User: The target is a yippee-like protein from the Pentapetalae group of flowering plants, possibly just one domain of it. Where does this 83-residue minibinder sit on it?

Target: MAEFGGNPFYSCRNCLNPLAFQDDLLSKTFKAVSGDAYMFQYAMNIVLGRREEKKLMTGVYTIANIYCGKCGQELGWHYLRAHDPKQKYKEGNFILEKLKMIKEQY

Starting binder: SEELKGKSVDELAEILLNSKKYKKNYKKFKKLFEKFKDPLEYFQSEIKSGEKNVIFDVGEGDGFSEDERTFLSELFQLIRLAN

The two are predicted to dock like this:
């Protein structure tokens, strides 16, 4: 009955490249241009773009865009640095846009 | 979207504030808008300049309630549609 099966994960909706495990999901409550976005502690099989300093809604950040390592689809962004101490919880985390992913189960 | 073209951030906010979803809480969301008007105007200017990498980030840990995050996200989308 209570066998914990495989570890659900999210894949690139465009090419099915695995991107992140559900066990690394920190929050589903972020919003992006495309709609809902999920924050993960870890993402795999991605390529990060160049570092950019950007003024966002909640302050100034250093970010890098996330691209699918297989197909190049823009997926979201990675927080490299949060310049406001109140936003430090975002540092090191990966935001993947919900519309760019598909949830898969083992 | 043709009706939205050329509107200021203030005008777009009033459209959303007077919608069925928000008009019963007009004062609350007007206050929220005024607090974030400057960042929203900055985003409008980025969109108008043709910047394709425009990022909108609000989260639970920022002290926003779900309805506040939704309001800001919807207003941001109106700004994109208008420009």

Reply: It covers a site made mostly of strands and loops. The binder's second helix lies against target Lys55, Leu56 and Met57, and its third helix against target Lys31 and Val33. The loop between those helices reaches target Tyr79, Tyr89 and Lys90. All structures and binding effects here are computed, not measured, and may be mistaken.

User: With the starting binder as the baseline, what is the expected affinity change for the Glu60Thr mutant?

Reply: A decrease. Binder Glu60, in the loop, rests against target Thr29 and hydrogen-bonds to it through its own backbone. Threonine is shorter and branched, which might disturb the loop, but the mutant has no reliable modelled placement to confirm that.

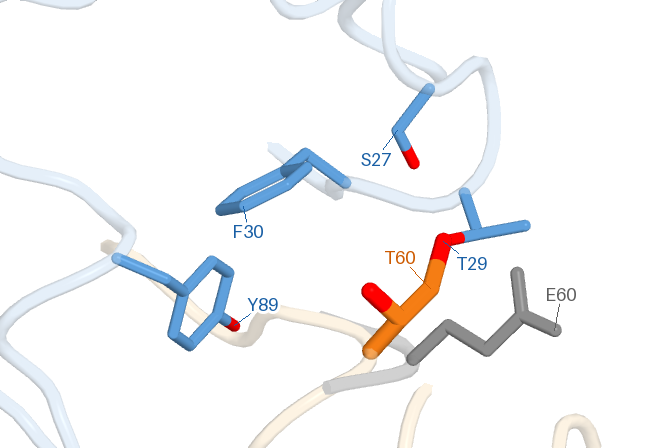
Glu60Thr beside target Thr29, Phe30 and Tyr89, with the old side chain gray, the new one orange and target residues blue. Dashes in these pictures mark polar contacts in a single prediction; the discussion ignores those that don't recur across predictions.

User: Describe the change in predicted affinity resulting from Asp62Leu.

Reply: Predicted affinity falls. Asp62, in the binder's loop, forms a salt bridge with target Lys90 and hydrogen bonds with target Gln87 and Tyr89. A leucine side chain can do neither, which may be why no convincing complex emerges.

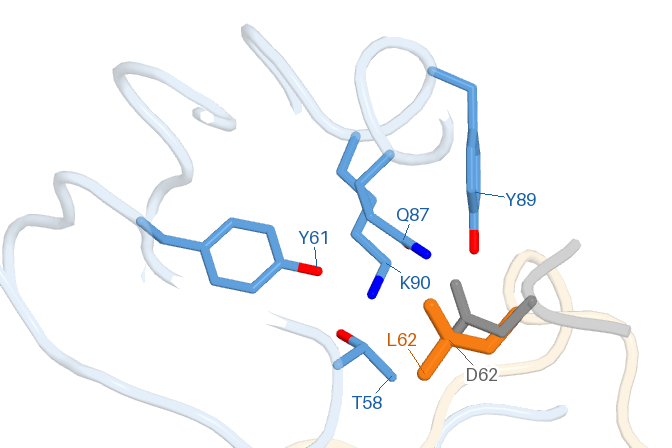
Asp62Leu laid onto the baseline's pose, with target Gln87, Tyr89 and Lys90.

User: How does Glu51Arg affect the thermodynamic favourability of binding?

Reply: It is predicted to go down. Binder Glu51, another loop residue, only grazes target Lys54. Arginine could repel that lysine, but the mutant's position on the target is uncertain, so this is tentative.

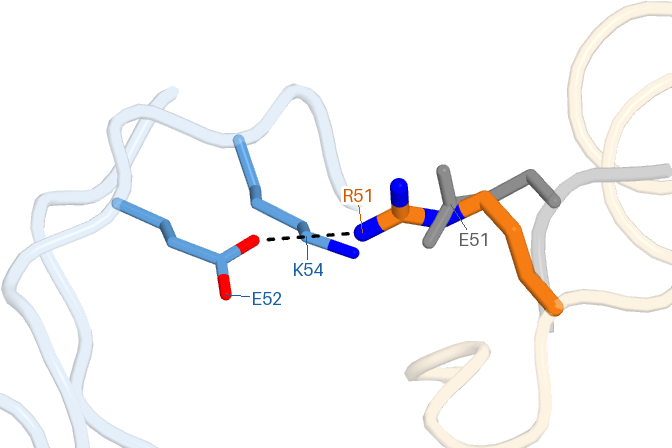
Glu51Arg with target Glu52 and Lys54.

User: Suppose someone swapped in Phe43Tyr. Would that be an upgrade for binding?

Reply: No, a predicted downgrade. Phe43, on the binder's second helix, presses against target Leu56 and Met57. Tyrosine adds a hydroxyl that may be hard to accommodate among these nonpolar side chains, and the mutant cannot be placed reliably.

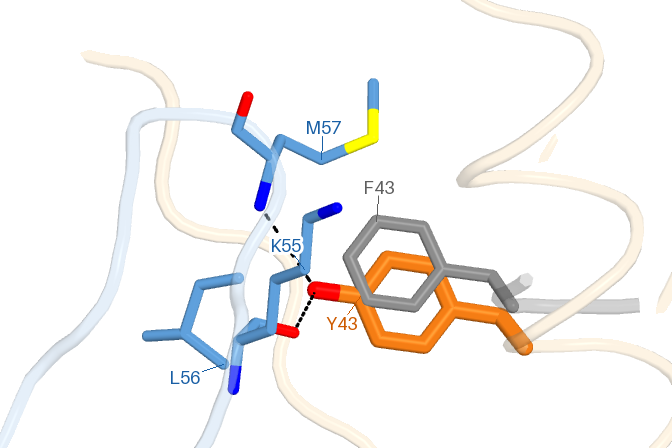
Phe43Tyr with target Lys55, Leu56 and Met57.

User: Would you expect Phe43Ser to help this binder engage the target?

Reply: No, predicted engagement is about the same, so the baseline stays. Serine gives up the ring's contacts, and the binder shifts. Binder Val58 loses its backbone hydrogen bond with target Lys31, while binder Val54 gains one with target Val33 and binder Glu46 pairs with target Lys54. Such trades may offset the missing ring.

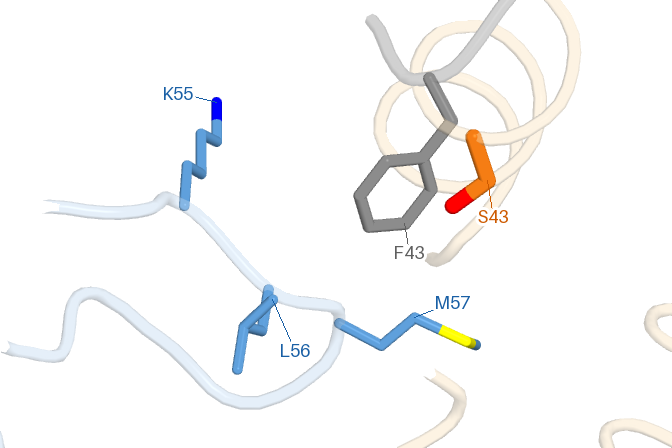
Phe43Ser with target Lys55, Leu56 and Met57.

User: What affinity change is expected for Glu46Lys?

Reply: A decrease. In the baseline, Glu46 on the binder's second helix just brushes target Lys54. The edit would bring two positive charges near each other, so repulsion is plausible, though there is no dependable bound structure to inspect.

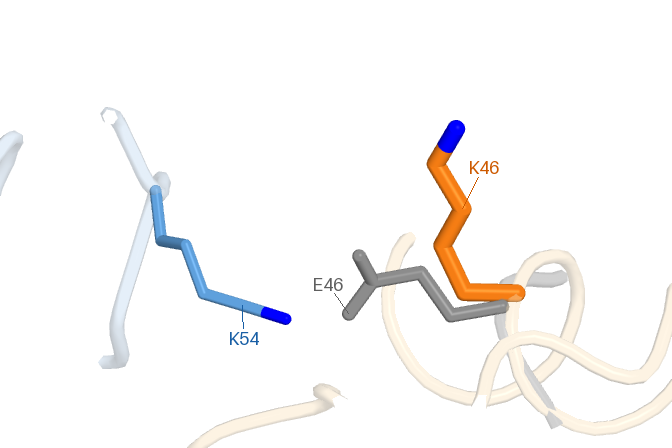
Glu46Lys laid onto the baseline's pose, with target Lys54.

User: Describe what Glu46Met does to predicted affinity.

Reply: Predicted affinity holds steady, and the edit is not kept. Methionine finds no lasting partner, and contacts lapse between binder Pro39 and target Met57 and between binder Asp62 and target Thr58. Since a neutral residue is tolerated, lysine's cost probably comes from adding positive charge more than from removing the acid.

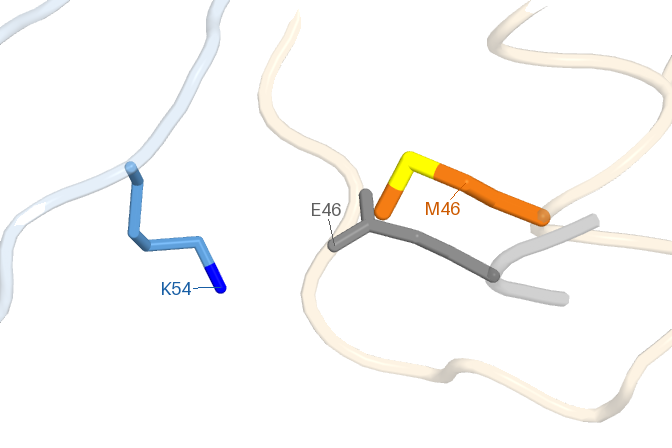
Glu46Met with target Lys54.

User: How is the favourability of binding affected by Gly59Ile?

Reply: It goes down in the prediction. Gly59, in the binder's loop, makes only glancing contact with target Thr29 and Phe30. Bulky, branched isoleucine may crowd this spot or restrict the loop's bend, and the mutant settles into no clear binding arrangement.

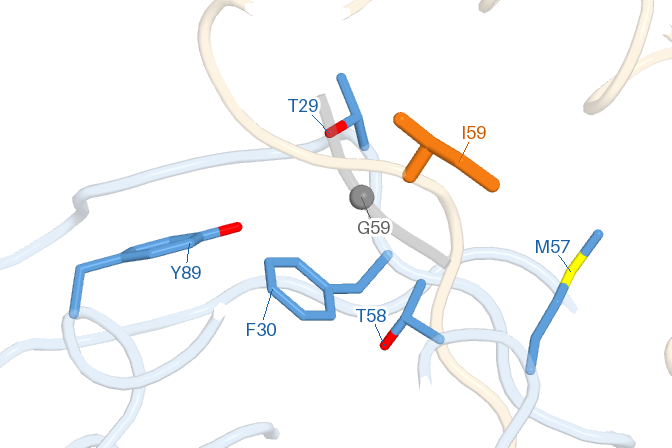
Gly59Ile with target Thr29, Phe30 and Tyr89.

User: Would swapping in Ser73Trp be an upgrade?

Reply: Yes, a large predicted upgrade, and this mutant becomes the baseline. Ser73, on the binder's third helix, touches only target Lys31. Tryptophan keeps that contact, reaches target Gly35 and hydrogen-bonds to the backbone of target Ala32. Its broad ring, which carries a hydrogen-bond donor, seems well suited to this stretch of target loop.

Gains elsewhere may contribute too: binder Glu46 forms a salt bridge with target Lys54, binder Asn53 bonds to target Glu52, and binder Leu72 meets target Met57.

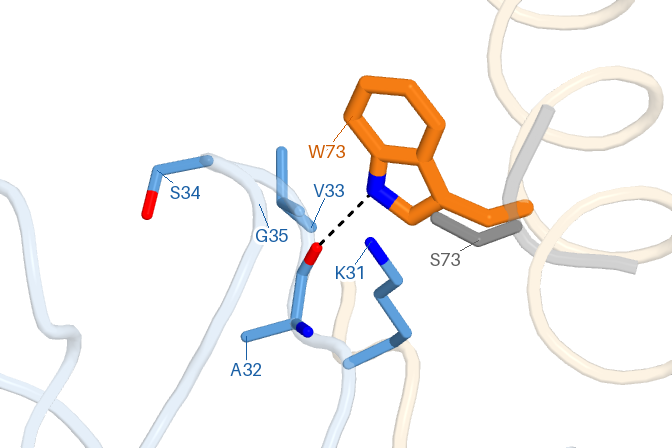
Ser73Trp with target Lys31, Ala32, Val33 and Gly35.

User: Would you expect Phe56Ile to help engagement?

Reply: No, it is predicted to hinder it. Phe56, in the binder's loop, lies against target Lys31, Ala32 and Met57. Isoleucine keeps the last two but trades Lys31 for target Val33. Among other changes, binder Glu46 loses its salt bridge and binder Asn53 its bond to target Glu52. The flat ring may seat the loop better than a branched chain does.

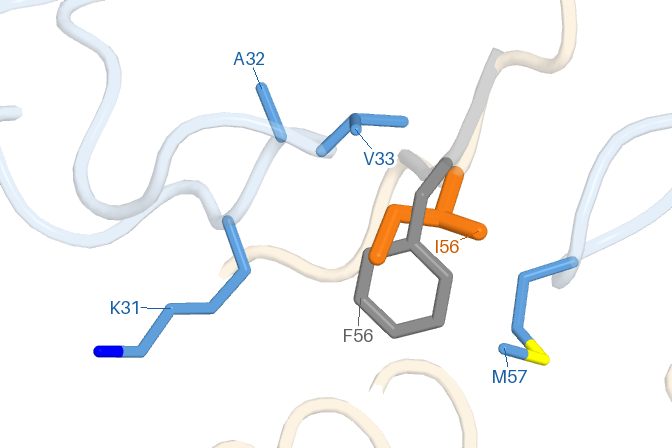
Phe56Ile with target Lys31, Ala32, Val33 and Met57.

User: What is the expected affinity change for Asp57Glu?

Reply: An increase, so the edit joins Ser73Trp in the baseline. At this binder loop position, both acids touch target Leu56 and Trp77, hydrogen-bond to target Thr58 and Tyr79, and pair with target Lys90. Glutamate drops a bond to the backbone of target Met57, and binder Glu60 loses its bond to target Thr29, while binder Phe56 gains contact with target Val33. The extra carbon may let the acid reach its partners more comfortably, but the contacts alone don't explain the gain.

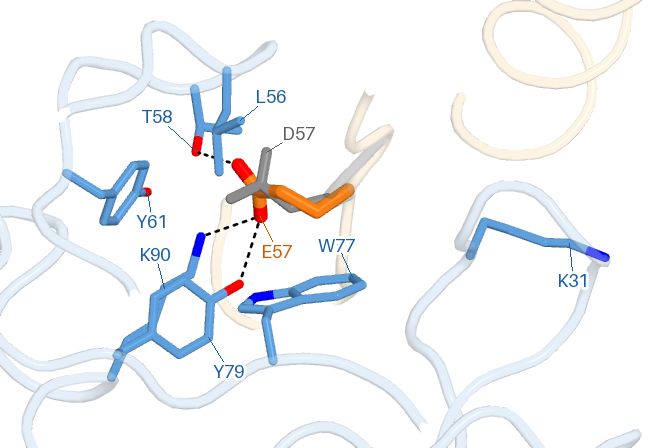
Asp57Glu with target Leu56, Thr58, Trp77, Tyr79 and Lys90.

User: Describe the change in predicted affinity from Leu40Ala.

Reply: Predicted affinity falls. Leu40, on the binder's second helix, is one of several nonpolar residues around target Met57. Alanine makes no sustained contact, probably because it is too short to help bury the methionine.

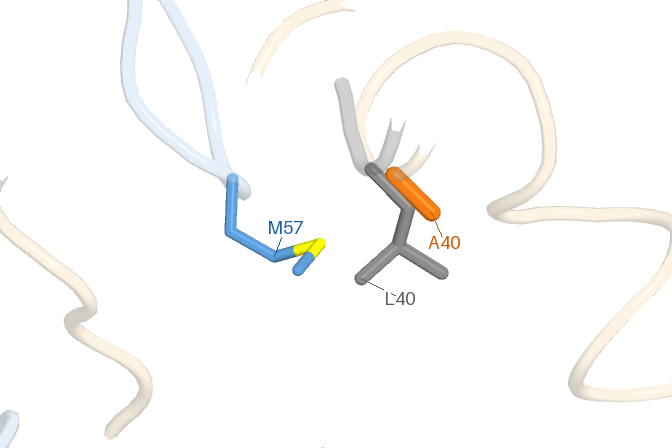
Leu40Ala with target Met57.

User: On the present baseline, how does Glu46Lys affect the favourability of binding?

Reply: Computed favourability goes down. Binder Glu46 now has a salt bridge with target Lys54, which lysine forfeits without finding another partner. Binder Glu51 pairs with target Lys54 instead, but binder Asn53 loses its bond to target Glu52, and the rearrangement apparently fails to compensate.

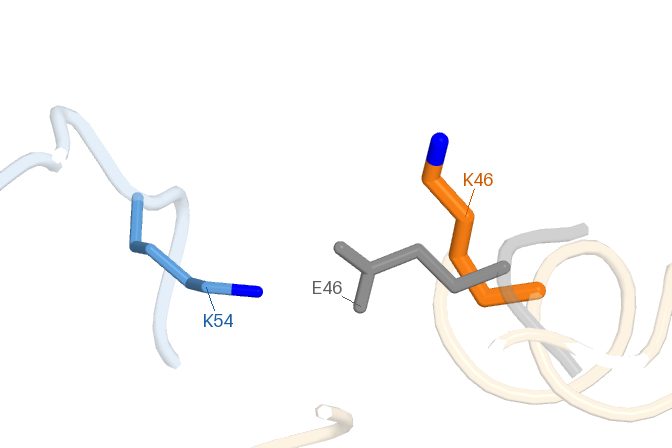
Glu46Lys with target Lys54.

User: Suppose someone swapped in Gly59Ser. Is that an upgrade?

Reply: Yes, a large one by prediction, and it is carried into the baseline. Where glycine hardly reaches the target, serine rests on target Phe30 and hydrogen-bonds to target Tyr89. Binder Glu60 regains its backbone bond to target Thr29, binder Glu57 bonds to the backbone of target Thr58, and binder Ile55 meets target Lys54. A small polar side chain may fit where isoleucine does not, although the two edits are made on different baselines.

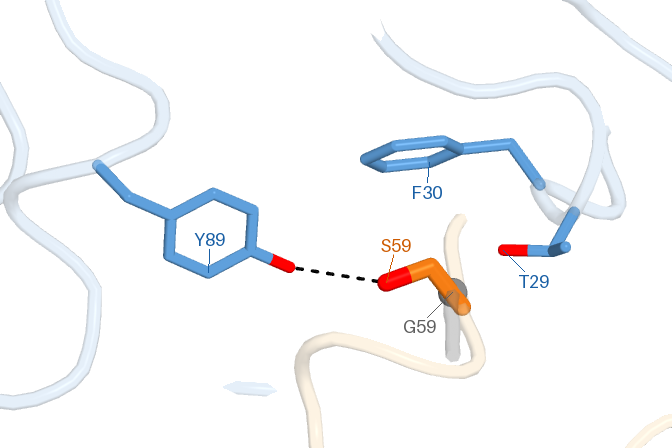
Gly59Ser with target Thr29, Phe30 and Tyr89.

User: Should Asp62Glu help the binder engage?

Reply: No, it is expected to hinder engagement. Glutamate keeps the salt bridge with target Lys90 and the side-chain bond to target Tyr89, and it touches target Gln87. However, its backbone no longer bonds to that tyrosine, and the newly gained contacts of binder Ile55 and Glu57 disappear. The longer chain may nudge the loop out of position.

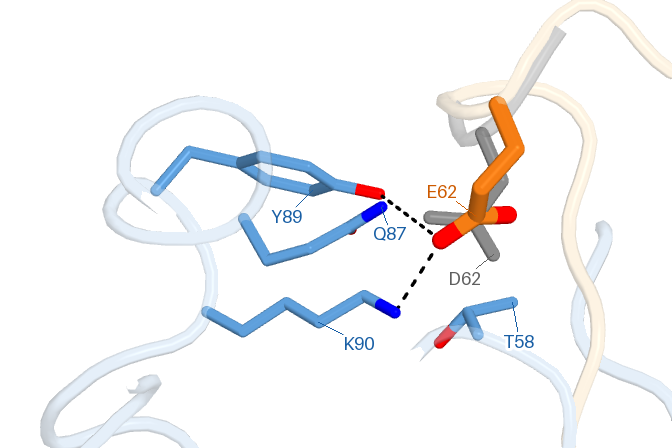
Asp62Glu with target Thr58, Gln87, Tyr89 and Lys90.

User: What affinity change is expected for Leu40Trp?

Reply: None to speak of, so the baseline keeps leucine. Tryptophan covers target Met57 as leucine does, and binder Glu57 gains a bond to that methionine's backbone. Together with the alanine mutant, this suggests that the position needs enough nonpolar bulk to reach target Met57, with little reward for more.

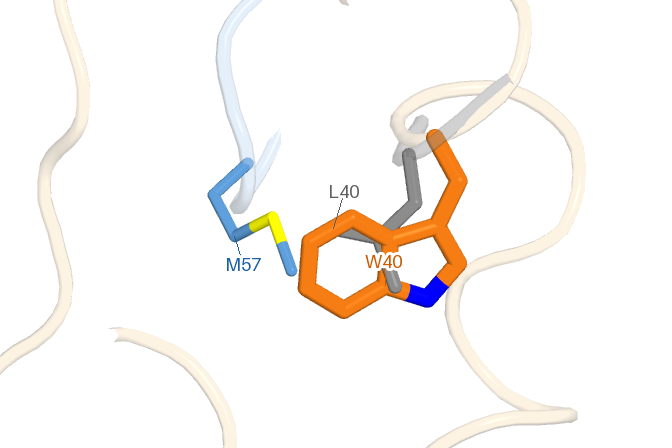
Leu40Trp with target Met57.

User: Which design comes out best overall?

Reply: The one carrying Ser73Trp, Asp57Glu and Gly59Ser. It is predicted to bind far better than the starting binder, and its interface is modelled with confidence.

Final binder: SEELKGKSVDELAEILLNSKKYKKNYKKFKKLFEKFKDPLEYFQSEIKSGEKNVIFEVSEGDGFSEDERTFLWELFQLIRLAN

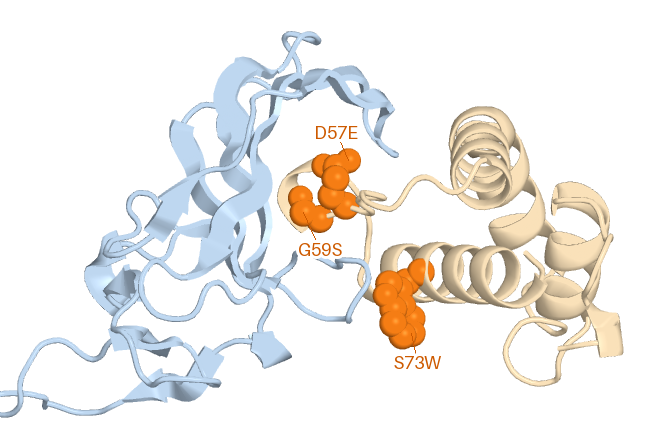
The final complex, with the target pale blue, the binder pale orange and the side chains changed by Asp57Glu, Gly59Ser and Ser73Trp as orange spheres.

User: What does this target want from a binder?

Reply: The predictions favor a loop with closely fitted polar side chains facing target Thr58, Tyr79, Tyr89 and Lys90. On the binder, that means the longer acid at position 57, the shorter acid at 62 and a small hydrogen-bonding serine at 59.

They also favor nonpolar cover for target Met57, from an aromatic ring at binder position 56 and a side chain of leucine's size or more at 40. Tryptophan at binder position 73 suits the target loop from Lys31 to Gly35, offering both surface contact and hydrogen bonding to its backbone. Binder Phe43 can give way to serine, though the pose shifts.

In the binder, the predictions argue against positive charge at 46 or 51, near target Lys54, and against bulky nonpolar residues at 59 or 62. They also disfavor alanine at 40, tyrosine at 43, isoleucine at 56, threonine at 60 and glutamate at 62.